The target was the flagellar protein FlgN from Alphaproteobacteria: MTTAPMLKDQLRQMLAVLEDERQALAGLDIDALTLMGKGKHTLCAALEAQDAQSIDEECRALLLSARHANEVNRRIRNLVSANVAARLDALTQRAGTYNARPRPVLMQG

The starting design was a 66-residue minibinder: MSNMSKSEREKRFLRRLLKREQGVQEAERKHRKKIMEGEDDEELLKAMIEYNKAEVEEGQKAVDAA

Modelled complex:
Amino acid sequence: MTTAPMLKDQLRQMLAVLEDERQALAGLDIDALTLMGKGKHTLCAALEAQDAQSIDEECRALLLSARHANEVNRRIRNLVSANVAARLDALTQRAGTYNARPRPVLMQG
Amino acid sequence: MSNMSKSEREKRFLRRLLKREQGVQEAERKHRKKIMEGEDDEELLKAMIEYNKAEVEEGQKAVDAA
């Protein structure tokens, strides 16, 4: 199995991994994200060993689908990173606030 | 024995997660132009391969540094 059917199968596996990555991002599942990263790396090594000269229309469609899935995951990763950063800031600021002493404020009225 | 508070465990988890995802974001930023502008099927395939390899390396490197 060293031809275009193998390339298509590997691209389909890549799409499945990318979908699982999207779910892992939504769930903040670092262990799943690590596992998906290893899966992507293994698939990339296999894809790199393939002869890309026989990319047919179905392979191209799978490749474009993988590009789209990467873009979806990029957008979700951006949102997740911002949310996690904000949560981390809140946890750090709350700890600092607990250590800070409020000062009386003169109020008009 | 590491009996960190719930808040400290959550902060440690979130820092590791954020570092990992920021490493991946760096790889995404470096490779996105080639992936989105590649019109040749072979170029797109190669760009996707290089991006995903870099993604894994940068994500893991960021976690190890944290």

The site was largely helical. The binder's first helix ran from a hydrophobic patch at target Val84, Leu88 and Leu91, past Ile30, to a basic stretch formed by Arg77, Arg74 and Arg67. Its second helix covered target Ile55, Leu63, Cys44 and Lys40.

All structures and effects were computed rather than measured, each effect coming from a comparison of predicted interfaces. Every trial was set against the parent, the best design so far, and its mutations were carried forward only if they improved on it.

In the first trial, p.Glu28Tyr was predicted to underperform the parent by a wide margin. The tyrosine still lay against target Arg74 and hydrogen-bonded to Glu71, but this apparently could not replace the glutamate's salt bridge to target Arg77.

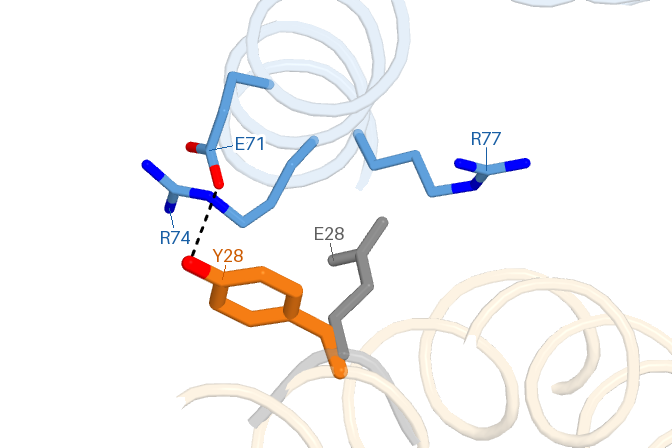
The p.Glu28Tyr mutation, with the old side chain gray, the new one orange, and target Glu71, Arg74 and Arg77 blue. Dashes in these pictures mark polar contacts in a single prediction; the description keeps to bonds found in a majority of the models.

Together, p.Arg16Phe, p.Val24Tyr and p.Val56Ala made predicted binding much weaker. The aromatic rings kept their predecessors' target partners, Ile30 and Arg77, while the alanine held target His41 but lost Gly37. These modest changes did not explain so large a decline.

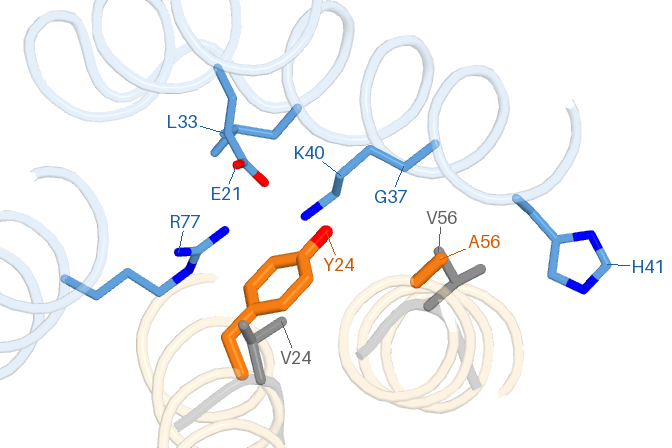
The p.Val56Ala and p.Val24Tyr mutations near target Gly37, His41 and Arg77.

With p.Ile35Glu, the computed affinity stayed about where it was. A backbone hydrogen bond to target Arg67 gave way to a hydrogen bond with Asn70 and a salt bridge with Arg74. The cost of stripping water from a carboxylate may have offset these gains.

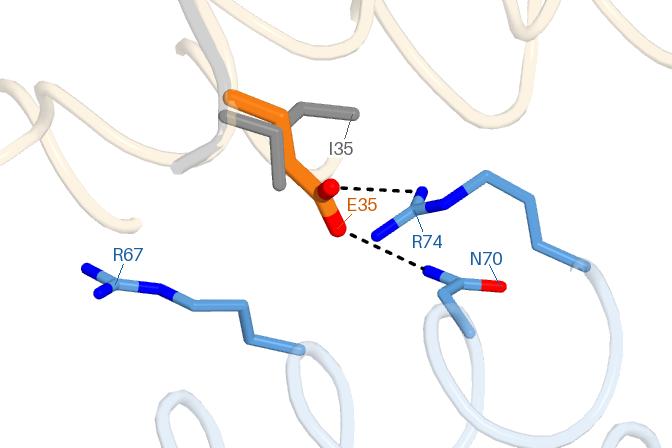
The p.Ile35Glu mutation beside target Arg67, Asn70 and Arg74.

The binder's loop received p.Gly38Ala, and the predicted outcome was an improvement, giving a new parent. Glycine had only grazed target Arg67, and alanine made no lasting contact. The benefit may instead have come from restricting the flexible link between the helices.

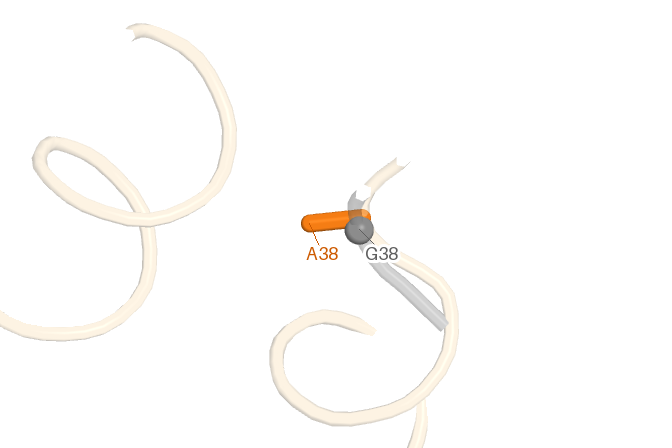
The p.Gly38Ala mutation in the binder.

The pair p.Arg20His and p.Val24Ala roughly matched the parent in the prediction. Histidine lost the arginine's hydrogen bond to the backbone of target Leu33, while alanine still reached target Arg77. Neither original side chain seemed essential.

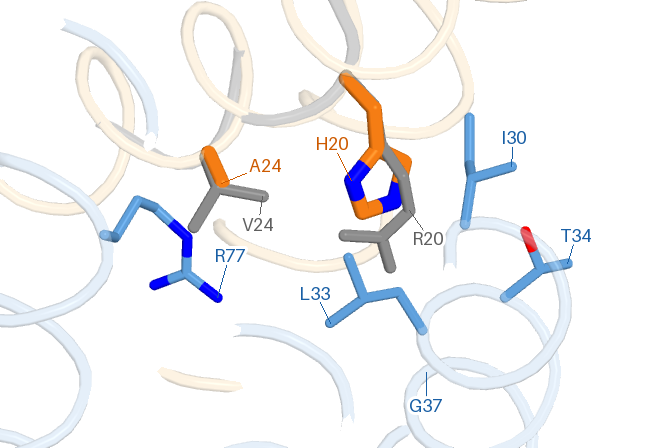
The p.Arg20His and p.Val24Ala mutations near target Leu33 and Arg77.

Combining p.Arg15Asp and p.Lys53Leu made little difference to modelled binding. The short aspartate scarcely reached target Leu88, where arginine had rested. Leucine gave up the lysine's salt bridge to target Glu48 but kept Cys44 and added His41, perhaps an even exchange.

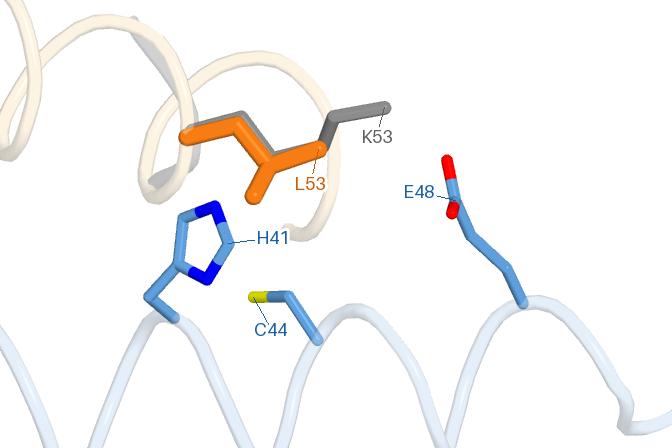
The p.Lys53Leu mutation beside target His41, Cys44 and Glu48.

With p.Glu21Arg and p.Arg32Met, the expected affinity fell steeply. Salt bridges to target Arg77 and Glu71, respectively, disappeared, and the new arginine turned to target Asn78 and Ser81. Reversing a charge beside the basic stretch was a plausible cause, although it was not tested alone.

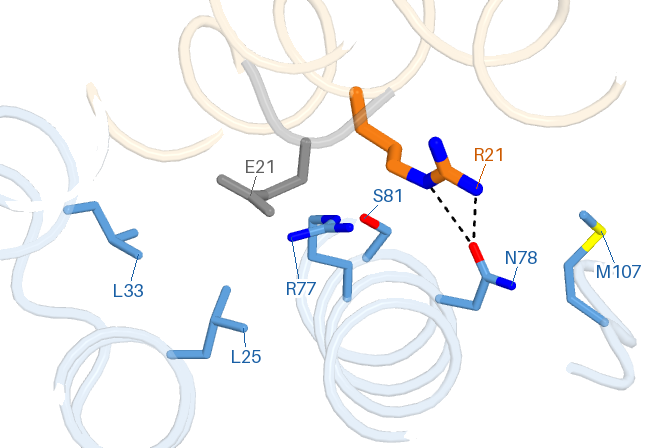
The p.Glu21Arg mutation near target Arg77, Asn78 and Ser81.

The binder next received p.Arg32Tyr and p.Asp41Pro, with essentially no change in predicted binding. Tyrosine stayed against target Arg74, and proline against target Ile55 and Arg60. The former salt bridges to target Glu71 and Arg60 were both lost, suggesting that neither was indispensable.

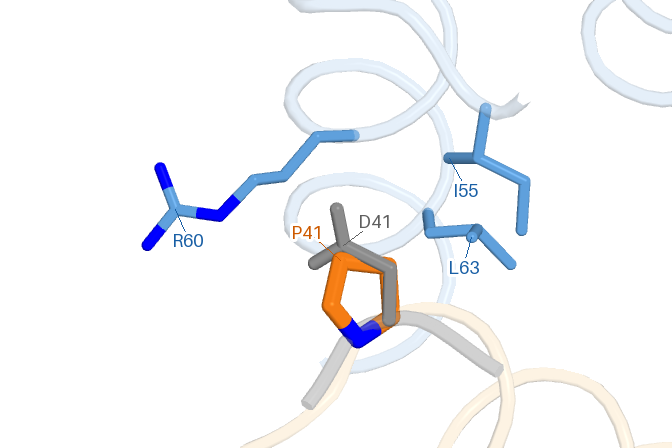
The p.Asp41Pro mutation beside target Ile55, Arg60 and Leu63.

The p.Leu45Phe variant was computed to stand about level with the parent. The ring kept the leucine's contacts with target Ile55 and Leu63 and extended to Leu7, Leu47 and Ala52. This hydrophobic patch appeared to accept extra bulk without rewarding it.

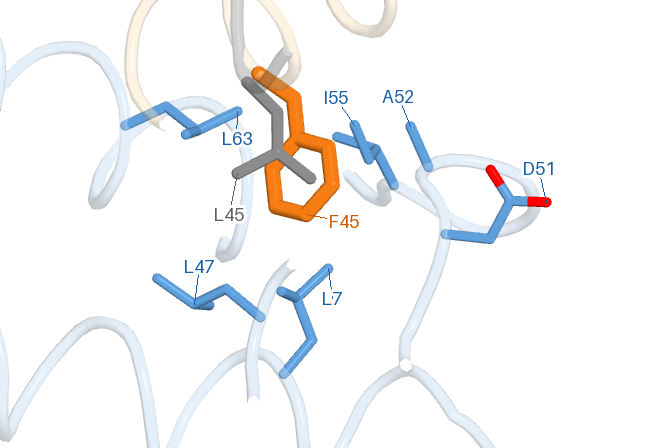
The p.Leu45Phe mutation among target Leu7, Leu47, Ala52, Ile55 and Leu63.

Jointly, p.Leu14Phe, p.Glu21Lys and p.Leu44Pro made modelled binding far weaker. Phenylalanine added contact with target Leu91, but lysine forfeited the salt bridge to target Arg77, and proline lost touch with target Arg67. Either the charge reversal or a proline disturbing the second helix could have been responsible.

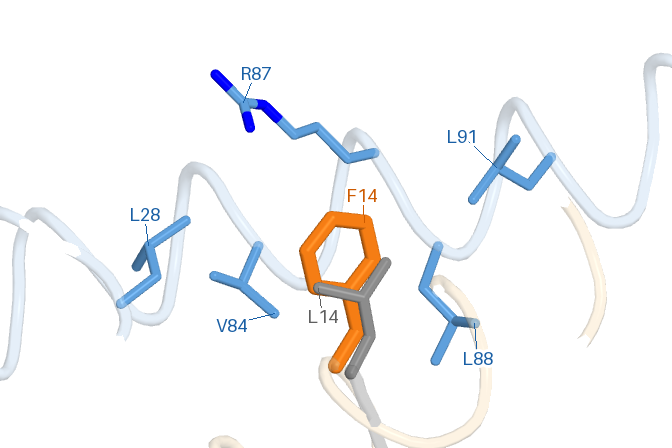
The p.Leu14Phe mutation among target Val84, Arg87, Leu88 and Leu91.

With p.Leu45Val, the predicted affinity held roughly steady. The smaller side chain kept target Leu63 and lost Ile55. Taken with the phenylalanine result, this suggested a position tolerant of different hydrophobic sizes.

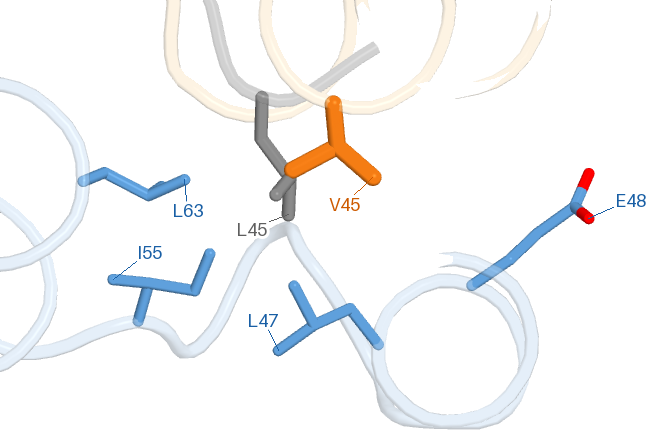
The p.Leu45Val mutation near target Leu47, Ile55 and Leu63.

Early in the first helix, p.Glu10Leu was introduced, and computed binding was about the same. Leucine preserved the contact with target Leu91 but could not pair with Arg87, so that peripheral salt bridge probably contributed little.

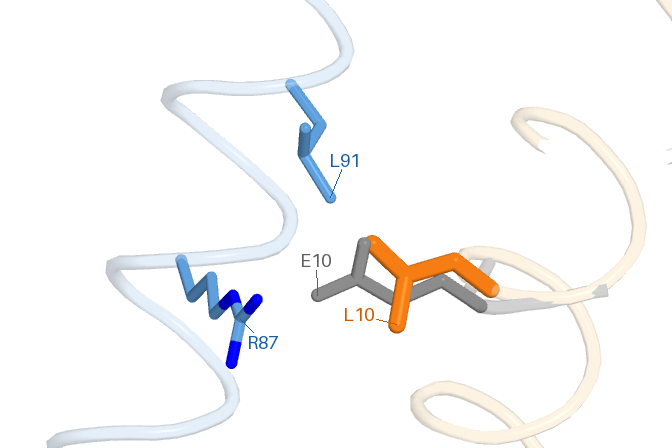
The p.Glu10Leu mutation beside target Arg87 and Leu91.

The set p.Val24Met, p.Asp41Tyr and p.Glu55Trp was predicted to underperform the parent. Methionine remained on target Arg77, and tyrosine traded the salt bridge to target Arg60 for contacts with Cys59 and Leu63. Tryptophan lay against target Lys40 and Arg77, where glutamate had formed salt bridges. Lost charge pairing may have outweighed the added packing, but no single mutation could be blamed.

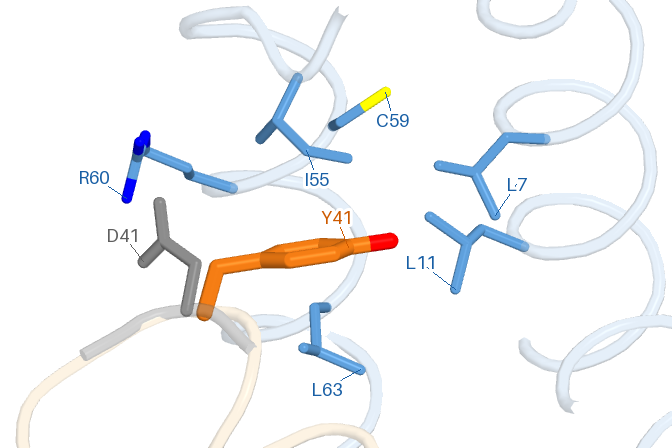
The p.Asp41Tyr mutation among target Ile55, Cys59, Arg60 and Leu63.

Together, p.Asp41Pro and p.Val63Leu made predicted binding stronger, and both passed into the parent. Proline again rested on target Ile55 and Arg60 without the salt bridge, while leucine reached target Ile30 from a position where valine had no stable partner. Since the proline had earlier belonged to a neutral pair, the new hydrophobic contact was a reasonable, though unproven, explanation.

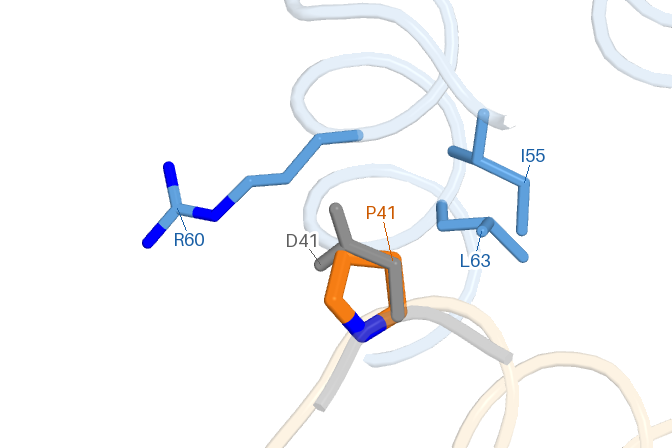
The p.Asp41Pro mutation near target Ile55, Arg60 and Leu63.

With p.Leu17Val, p.Glu28Tyr and p.Pro41Leu, the modelled affinity dropped sharply. Valine lost target Leu28, and the new leucine gained target Leu63. Tyrosine once more exchanged the salt bridge to target Arg77 for a hydrogen bond to Glu71, and its large penalty when tried alone made it the likeliest cause.

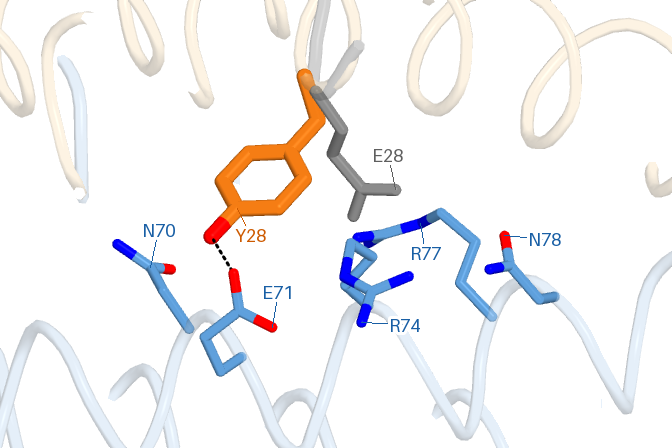
The p.Glu28Tyr mutation among target Asn70, Glu71, Arg74 and Arg77.

The next mutation was p.Lys11Ile, and the computed outcome was no appreciable change. Isoleucine kept target Leu88 and Leu91 and added Thr92. The lysine's aliphatic stem had presumably served this patch about as well.

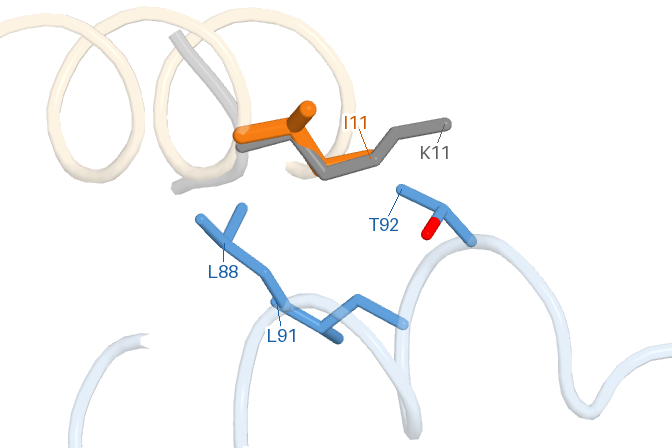
The p.Lys11Ile mutation beside target Leu88, Leu91 and Thr92.

The set p.Phe13Tyr, p.Ile35Tyr and p.Asn52Phe outperformed the parent in the prediction and was carried forward. Binder Tyr13 stayed on target Ile30 and added hydrogen bonds to the backbone of Leu28 and Ile30, while binder Tyr35 added one to the backbone of target Arg67. Where asparagine had touched only target Cys44, phenylalanine also met Met14, Leu18, Lys40 and Asn70. Both the hydroxyl groups and the fuller packing could have helped.

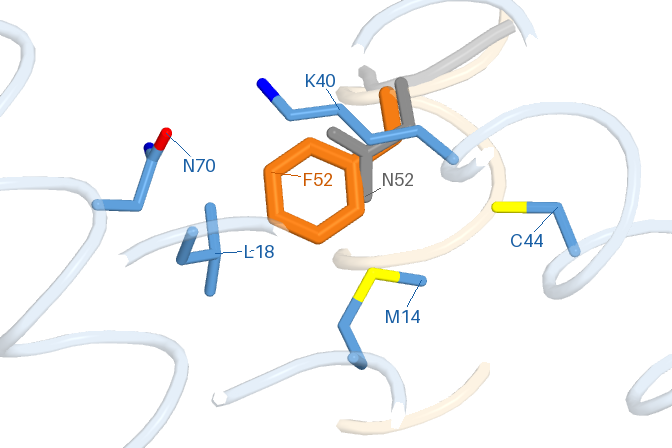
The p.Asn52Phe mutation among target Met14, Leu18, Lys40, Cys44 and Asn70.

Combining p.Arg16Lys, p.Tyr35Leu and p.Phe52Asn left expected binding much the same. Lysine only brushed target Ile30, and leucine lost the bond to the backbone of target Arg67. Asparagine replaced the ring's broad packing with hydrogen bonds to target Lys40 and Asn70. Either those bonds compensated, or the retained binder Tyr13 accounted for much of the preceding gain.

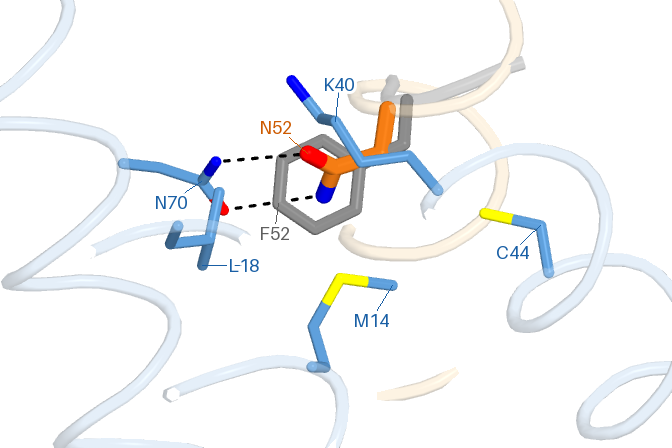
The p.Phe52Asn mutation among target Met14, Leu18, Lys40, Cys44 and Asn70.

With p.Arg32Asn and p.Val56Gln, the predicted affinity hardly moved. Asparagine stayed on target Arg74 without the salt bridge to Glu71, a loss perhaps balanced by relief of repulsion between arginines. Glutamine kept target Gly37 and shifted from Lys40 to Lys38 and His41.

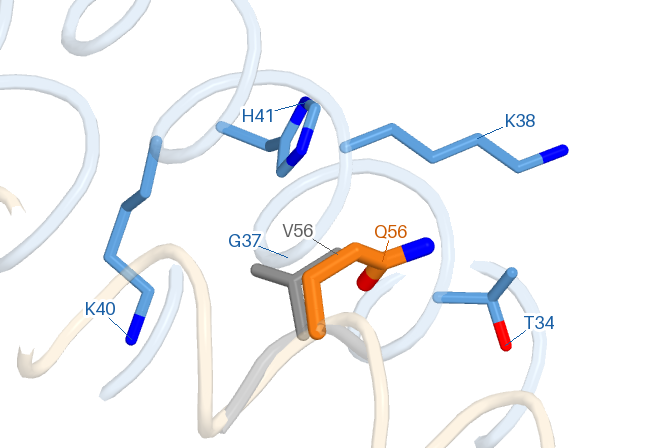
The p.Val56Gln mutation near target Gly37, Lys38, Lys40 and His41.

The best design overall carried p.Phe13Tyr, p.Ile35Tyr, p.Gly38Ala, p.Asp41Pro, p.Asn52Phe and p.Val63Leu. It was predicted to bind far better than the start, with a confidently modelled interface.

Its sequence was: MSNMSKSEREKRYLRRLLKREQGVQEAERKHRKKYMEAEDPEELLKAMIEYFKAEVEEGQKALDAA

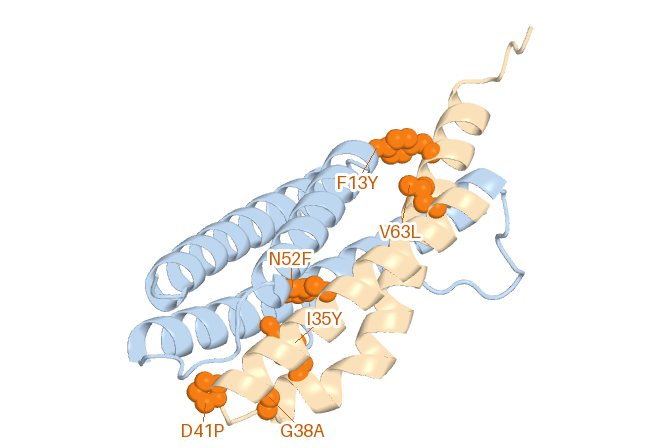
The final complex, with the target pale blue, the binder pale orange, and side chains that differ from the start as orange spheres.

Above all, the predictions favored glutamates at binder positions 21 and 28, both paired with target Arg77. More tentatively, they favored a third at position 55, facing target Lys40. Around this charged center, binder Leu14, Leu17 and Leu18 covered hydrophobic surface at one end, and binder Leu44, Leu45 and Ile49 did so at the other, with latitude in size at position 45.

The gains came with alanine at binder loop position 38, with proline at 41 alongside leucine at 63, and with tyrosines at 13 and 35 alongside phenylalanine at 52. Only the alanine improved the prediction in isolation, and positions 35 and 52 also accepted leucine and asparagine. Salt bridges from binder positions 10, 32, 41 and 53 appeared expendable, and extra contacts alone did not ensure a gain. The predictions argued against tyrosine at binder position 28 and, on the evidence of combined mutations, against a positive charge at 21, proline within the helix at 44, tryptophan at 55, and aromatic residues at 16 and 24 together with alanine at 56.